# Designing a minibinder against a DUF4102 domain-containing protein

The target was a bacterial DUF4102 domain-containing protein.

Target sequence: MPLSDTSIRNAKSPEKPIKLADGGGLYLLLKPNGAKWWRLDYRFAGKRKTLSMGVYPEVGLKAARDKRDEAKRLLTDGIDPGENRKIQKAARTERAENRLHIYWIS

Starting binder sequence: QNAAAGGGAYARRRRLFRRYQQLALYLLYLRRRYARRLEQRQQQGGQQNQDEEDELEIIIDIIDDMIDIALEAMAALLA

Structure prediction before any mutation:
Amino acid sequence: MPLSDTSIRNAKSPEKPIKLADGGGLYLLLKPNGAKWWRLDYRFAGKRKTLSMGVYPEVGLKAARDKRDEAKRLLTDGIDPGENRKIQKAARTERAENRLHIYWIS
Amino acid sequence: QNAAAGGGAYARRRRLFRRYQQLALYLLYLRRRYARRLEQRQQQGGQQNQDEEDELEIIIDIIDDMIDIALEAMAALLA
Repeated sequence: MPLSDTSIRNAKSPEKPIKLADGGGLYLLLKPNGAKWWRLDYRFAGKRKTLSMGVYPEVGLKAARDKRDEAKRLLTDGIDPGENRKIQKAARTERAENRLHIYWIS
Repeated sequence: QNAAAGGGAYARRRRLFRRYQQLALYLLYLRRRYARRLEQRQQQGGQQNQDEEDELEIIIDIIDDMIDIALEAMAALLA
């Protein structure tokens, strides 16, 4: 059964980590310390992979589902969502470094 | 109009710009250290390493957001 905002807010911290599934490989990992982490399990090129999707409540249920749906579109296009994230983060860092170099030279 | 008053505000904006620039450079340094550790954990694998990978990814995401904020502040001080 899919998650709801109410079920997530009311979930009590377990003694051992548990997974609360939302479907399509998306789940909320509840840790004993009260942390609630979004993860997506998926397959690419015959391998099982797990992708971190953020921390509840900063990343809410709708946002986590949107991230899952984006990852599934990448998979449909033959693109590994994990590798795509690494590429996007590297590009972000390169832009930041370039802007700082411009300010330094100027 | 008020050259003396404008000079003071100009100097304050320049000091703020340099402080944000220093912050962004330090954040990039920290980001490189955390990114290197994340790569090491990803190469090792294992279930324990997945939790640390998740934690490192969150730390890096926060640092990236802070870098963007600093860069936007610098751009605003130039406008």

Every structure and effect reported here was computed by prediction, not measured.

## Contacts with the target's strands and neighbouring helix

The first design combined D51S and E55Q in the binder's second helix. Asp51 had formed salt bridges with target Lys31 and Arg39, and Glu55 had rested against target Trp37. The pair lowered predicted affinity, and the starting design remained the incumbent. No reliable pose emerged; removing negative charge beside basic residues was a plausible cause.

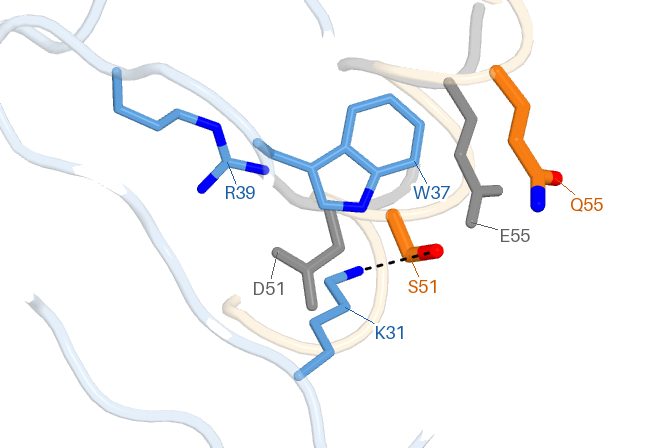
D51S and E55Q near target Lys31, Trp37 and Arg39, with old side chains gray, new ones orange and target residues blue. In every panel, a dashed line is a polar contact in that particular model; the text follows the consensus of the predictions, so the two can differ.

Next came L28E, D54E and D68N. In the first helix, Leu28 had lain against target Glu97 and Leu100. In the second, Asp54 had touched target Trp37 and Ser52 and paired with Arg39, while Asp68 had paired with target Arg92. The set was predicted to be highly detrimental. The complex could not be modelled with confidence, although placing an acid beside Glu97 may have contributed.

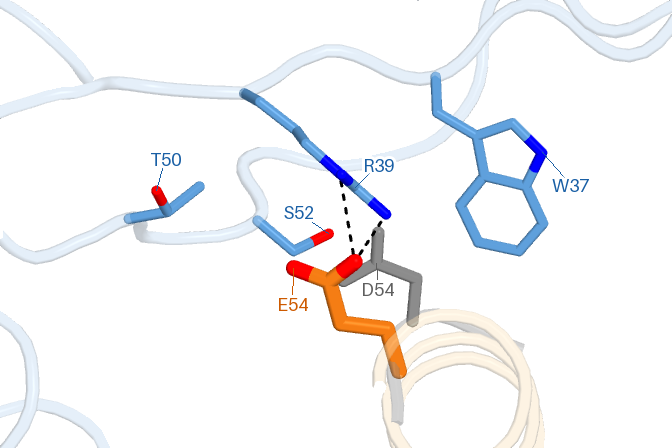
D54E near target Trp37, Arg39, Thr50 and Ser52.

F17M and E57Y replaced a ring packed against target Tyr103 and an acid paired with target Arg85. Predicted binding held, and the incumbent stayed. Met17 and Tyr57 packed against those same partners, while binder Leu28 lost target Leu100. The salt bridge at position 57 thus appeared replaceable.

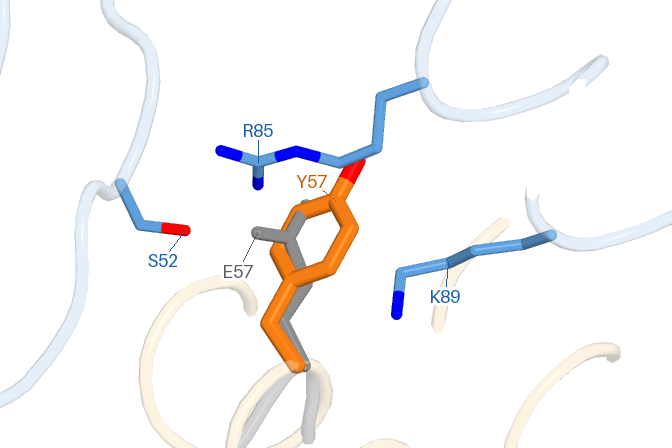
E57Y near target Ser52, Arg85 and Lys89.

R32N, Q50W and E57H altered residues that had contacted target Glu97, Thr50 and Arg85, respectively. Carrying them, the binder was probably weaker than the incumbent. Trp50 lay against target Arg39 and Thr50, but Asn32 only grazed Glu97 and His57 only grazed target Lys89. Binder Asp51 also lost its bridge to Arg39, and Asp54 and Glu55 lost packing, suggesting that the bulky indole had disturbed its neighbours.

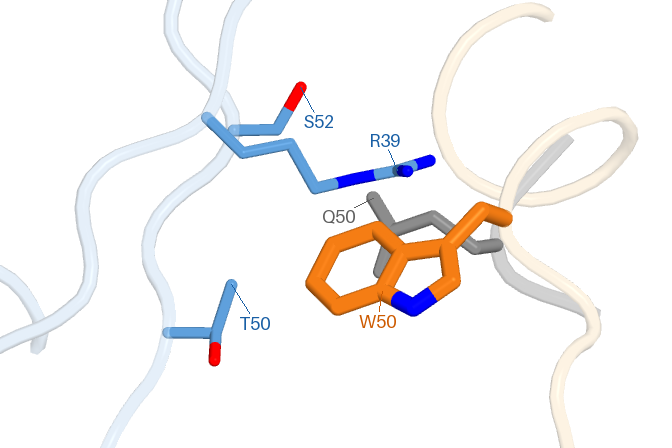
Q50W near target Arg39, Thr50 and Ser52, with the old binder laid onto the new pose.

A24F, D54Q and E57W changed a small residue against target Leu100 and the acids paired with target Arg39 and Arg85. This variant was predicted to bind much more loosely. Without a dependable pose, crowding at Leu100 could not be distinguished from loss of charge.

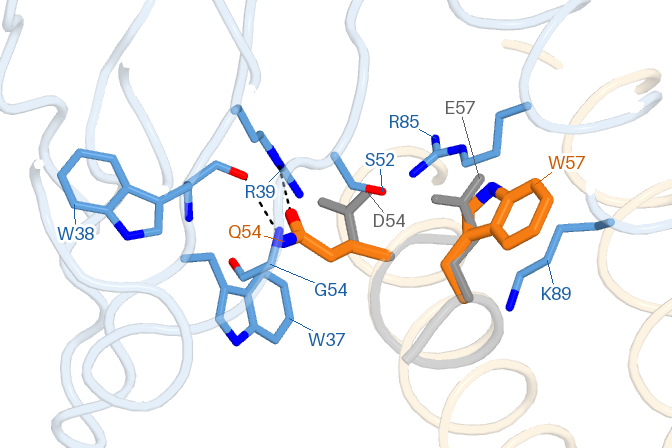
D54Q and E57W near target Trp37, Arg39, Ser52, Arg85 and Lys89.

## The charged interface and its margins

The next design carried L25M, Q42E and E72D. Leu25 had packed against target Leu100, Gln42 in the first helix had brushed target Lys86, and Glu72 in the second had paired with target Arg99. With these changes the binder was expected to bind better, and it became the incumbent. Met25 and Asp72 kept those partners, and Glu42 formed a salt bridge with Lys86. That bridge may have outweighed the packing lost by binder Leu28 and Asp54, though no change was tested alone.

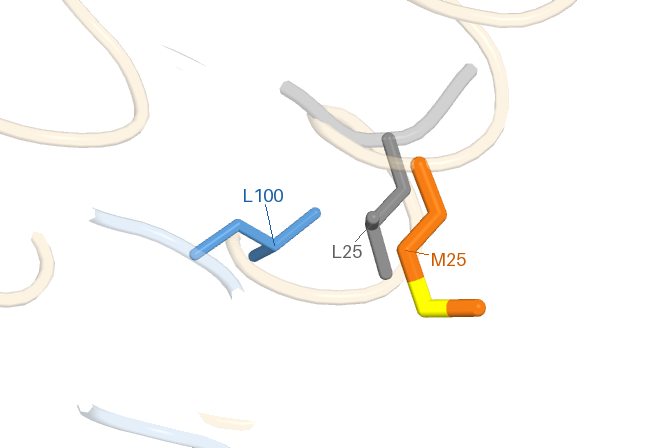
L25M beside target Leu100.

Y10R and Q22L affected first-helix residues with no lasting target contact. They left predicted affinity essentially unchanged and were not kept. Neither new side chain engaged the target, which probably explained the indifference.

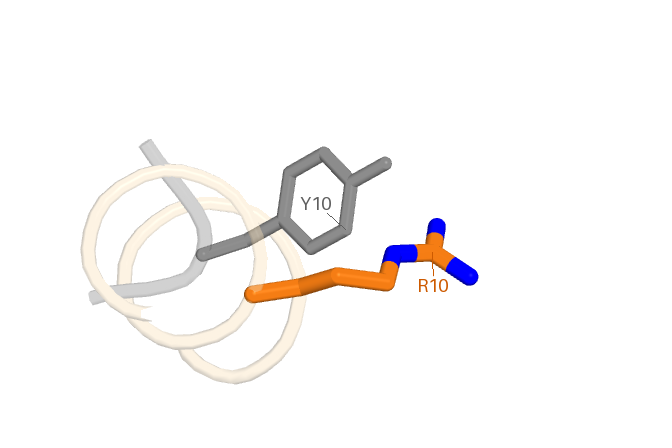
Y10R, with no target residue close enough to be drawn.

D51Q, D61T and D65Q neutralised second-helix acids that had paired with target Lys31 and Arg39, with Lys89, and with Arg92, respectively. The combination was predicted to be severely detrimental. No trustworthy pose remained, consistent with a need for negative charge along this basic surface.

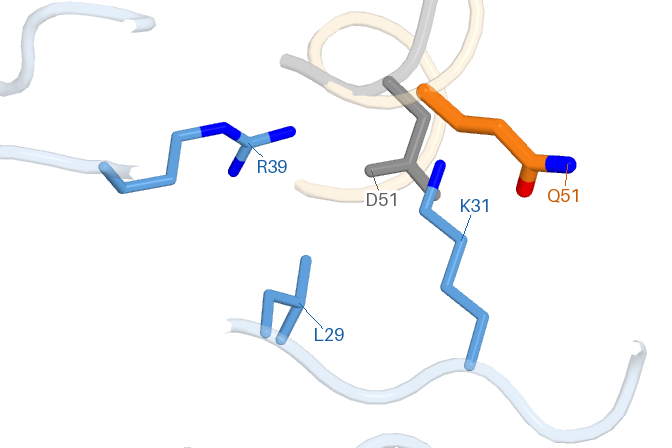
D51Q near target Leu29, Lys31 and Arg39.

E53I alone replaced a second-helix glutamate that had made no persistent contact. Predicted binding improved, and the design became the incumbent. Ile53 only skimmed target Ser52, but binder Gln47 and Gln50 gained hydrogen bonds to target Thr50 and Ser52. The benefit may therefore have been indirect, through better seating of the helix against the strand.

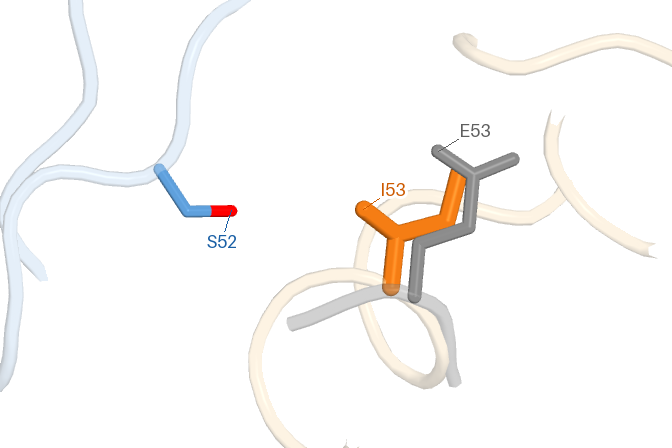
E53I beside target Ser52.

D51K, D54H and D61K replaced the acids facing target Lys31, Arg39 and Lys89; Asp54 had also touched target Trp37 and hydrogen-bonded to Ser52. The resulting binder was probably far weaker than the incumbent. Its placement was uncertain, but the new lysines would be expected to repel their basic neighbours.

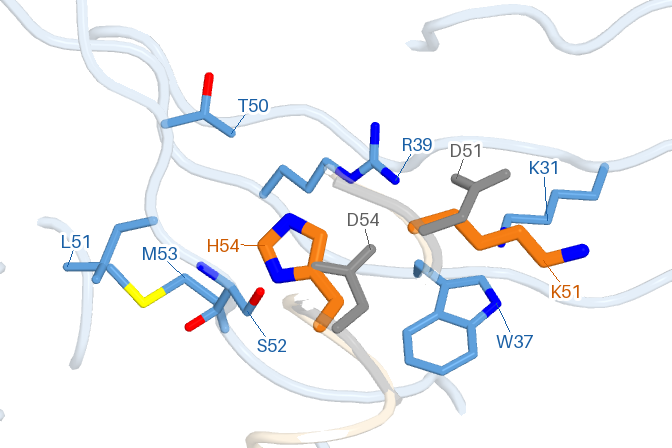
D54H and D51K near target Lys31, Trp37, Arg39 and Ser52, with the variant laid onto the earlier design's pose.

D72K reversed the charge that had paired with target Arg99. The variant was modelled as binding more loosely. Lys72 found no stable partner, and binder Leu71 lost its backbone hydrogen bond to Arg99. Since glutamate and aspartate had both formed the salt bridge, charge seemed more important here than length.

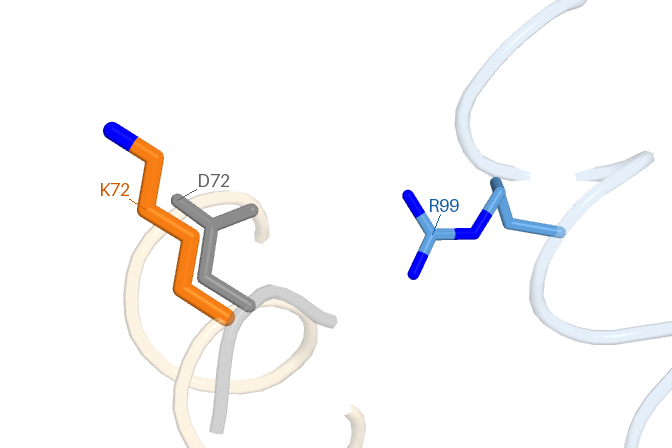
D72K beside target Arg99.

## Hydrophobic patches and adjacent polar contacts

Q21G and I58V shortened a first-helix residue that had grazed target Leu100 and Tyr103, and a second-helix residue packed against target Trp37 and Val55. The binder was then expected to bind better, and both changes were carried forward. Val58 retained only Trp37, while Gly21 lay lightly against target Leu100 and Trp104. Binder Met25 and Met74 gained packing against Trp104, and Leu71 against Tyr103. Smaller side chains may have let these surfaces close together, although the changes were not separated.

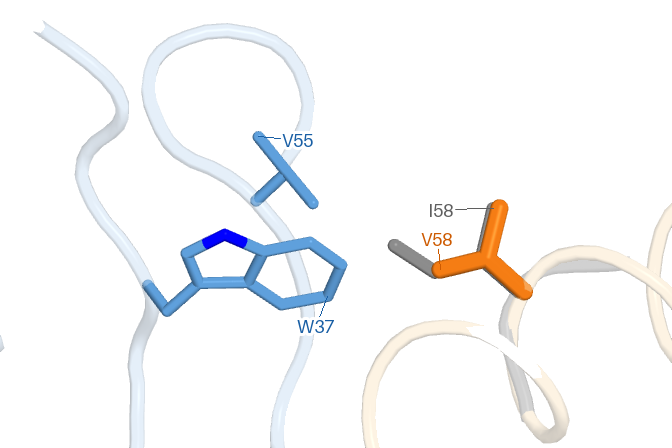
I58V near target Trp37 and Val55.

A9E changed a first-helix residue with no regular contact, and E55R a residue resting on target Trp37. Together they left predicted affinity about the same, so the incumbent stayed. Glu9 remained unengaged, and Arg55 still packed against Trp37 despite approaching the like charge of target Lys31. Position 55 apparently supplied packing more than charge.

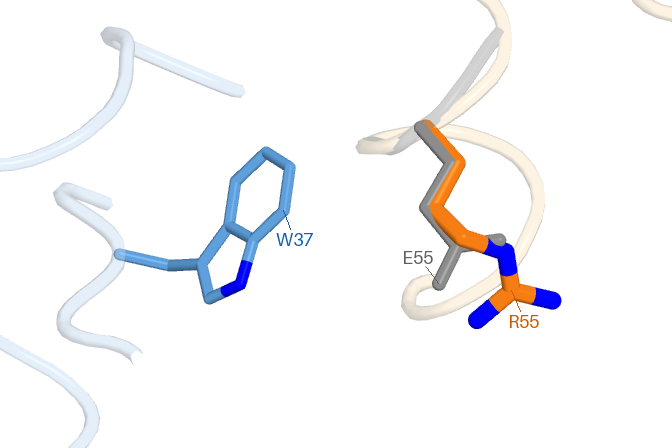
E55R beside target Trp37.

Q50A and L71Q followed. Gln50 had touched target Arg39 and Thr50 and hydrogen-bonded to Ser52; Leu71 had nestled among target Ala96, Arg99, Leu100 and Tyr103. The pair was predicted to be strongly detrimental. Ala50 made only a backbone hydrogen bond to Arg39. Gln71 hydrogen-bonded to the Ala96 backbone and stayed against Arg99 but lost Leu100 and Tyr103, while binder Met74 and Ala75 lost packing on target Trp104 and Tyr103. Polar contacts seemed a poor substitute for this hydrophobic cluster, though Q50A may have shared responsibility.

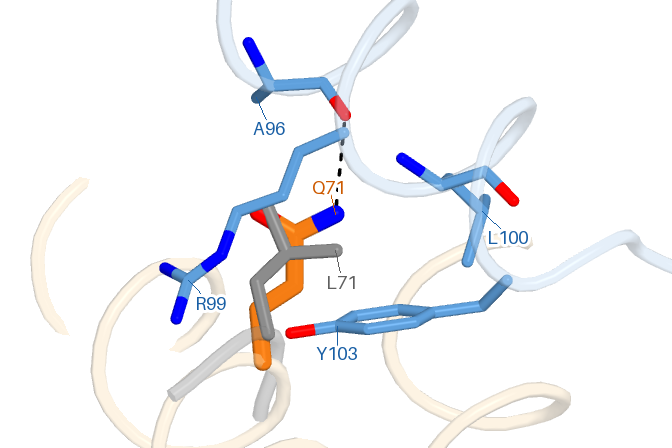
L71Q among target Ala96, Arg99, Leu100 and Tyr103.

D61W alone replaced the acid paired with target Lys89. Predicted binding worsened. Trp61 packed against target Glu58, and binder Asp64 gained a salt bridge to target Arg92, but these apparently did not compensate for the lost pairing.

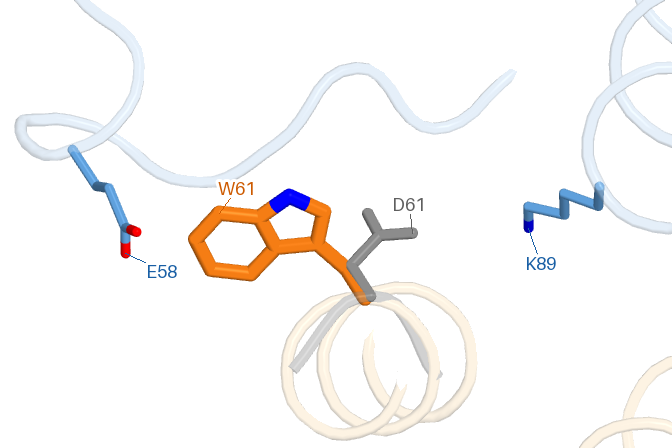
D61W near target Glu58 and Lys89.

D51N, D61P and I67Q altered the acids paired with target Lys31, Arg39 and Lys89, along with a second-helix residue that had brushed target Ala96. This binder was probably weaker than the incumbent. Asn51 made only a hydrogen bond to Arg39, Pro61 grazed target Arg92, and Gln67 packed against Ala96. Binder Arg31 and Asp64 gained polar contacts, while Gln47 lost its bond to target Thr50. Lost charge and a helix-straining proline were both plausible causes.

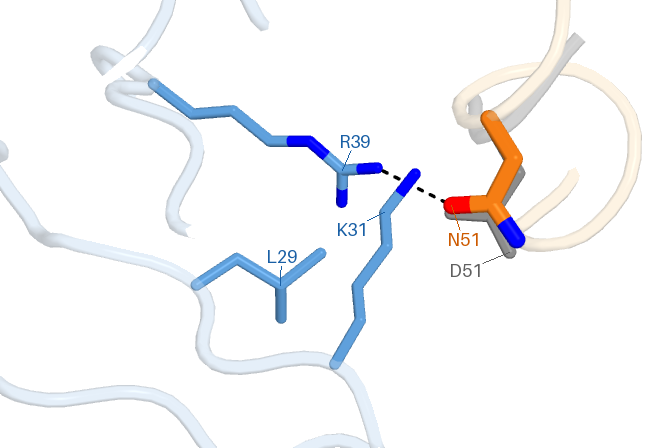
D51N near target Leu29, Lys31 and Arg39.

L28K, Q50H and A75Y changed Leu28 against target Glu97, Gln50 against target Arg39, Thr50 and Ser52, and second-helix Ala75 against target Tyr103. The variant was predicted to bind far more loosely. No credible pose was available to explain this, though tyrosine may have been too large for the alanine's place.

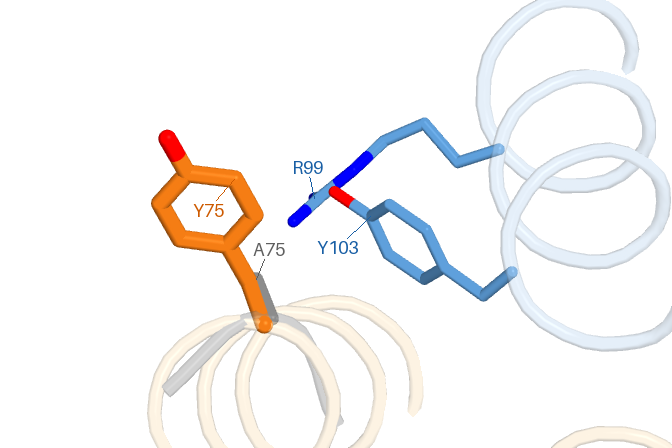
A75Y near target Arg99 and Tyr103, with the variant laid onto the earlier design's pose.

## The resulting interface

The best design carried Q21G, L25M, Q42E, E53I, I58V and E72D. It was predicted to bind far better than the starting design, with a confidently modelled interface.

Final binder sequence: QNAAAGGGAYARRRRLFRRYGQLAMYLLYLRRRYARRLEQREQQGGQQNQDEIDELEVIIDIIDDMIDIALDAMAALLA

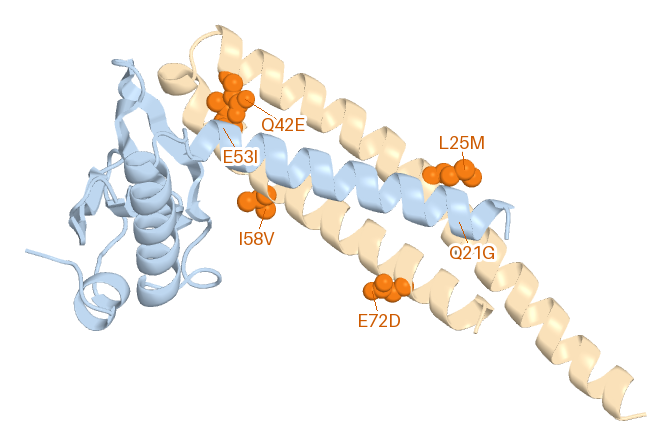
The final complex, with the target pale blue, the binder pale orange and side chains differing from the start as orange spheres.

The predictions favoured an acidic second helix. Binder Asp51 and Asp54 met target Arg39, with Asp51 also reaching Lys31; Asp61 met Lys89, Asp65 and Asp68 met Arg92, and Asp72 met Arg99. Single changes supported the acids at positions 61 and 72, whereas evidence for the others came from combinations. On the first helix, binder Glu42 and Arg32 complemented target Lys86 and Glu97.

They also favoured hydrophobic cover of target Leu100, Tyr103 and Trp104, supplied by binder Phe17, Met25, Leu71, Met74 and Leu78, with small residues at 21, 24 and 75. Along the target's strands, the preferred binder had glutamines at 47 and 50 for hydrogen bonding, isoleucine at 53 and valine at 58. Positions 9, 10, 17, 22, 55 and 57 tolerated the paired substitutions tried without other changes. The predictions argued against neutralising or reversing the key acids and, less directly, against replacing Gln50, putting polar residues at 28 or 71, or adding bulk at 24 or 75.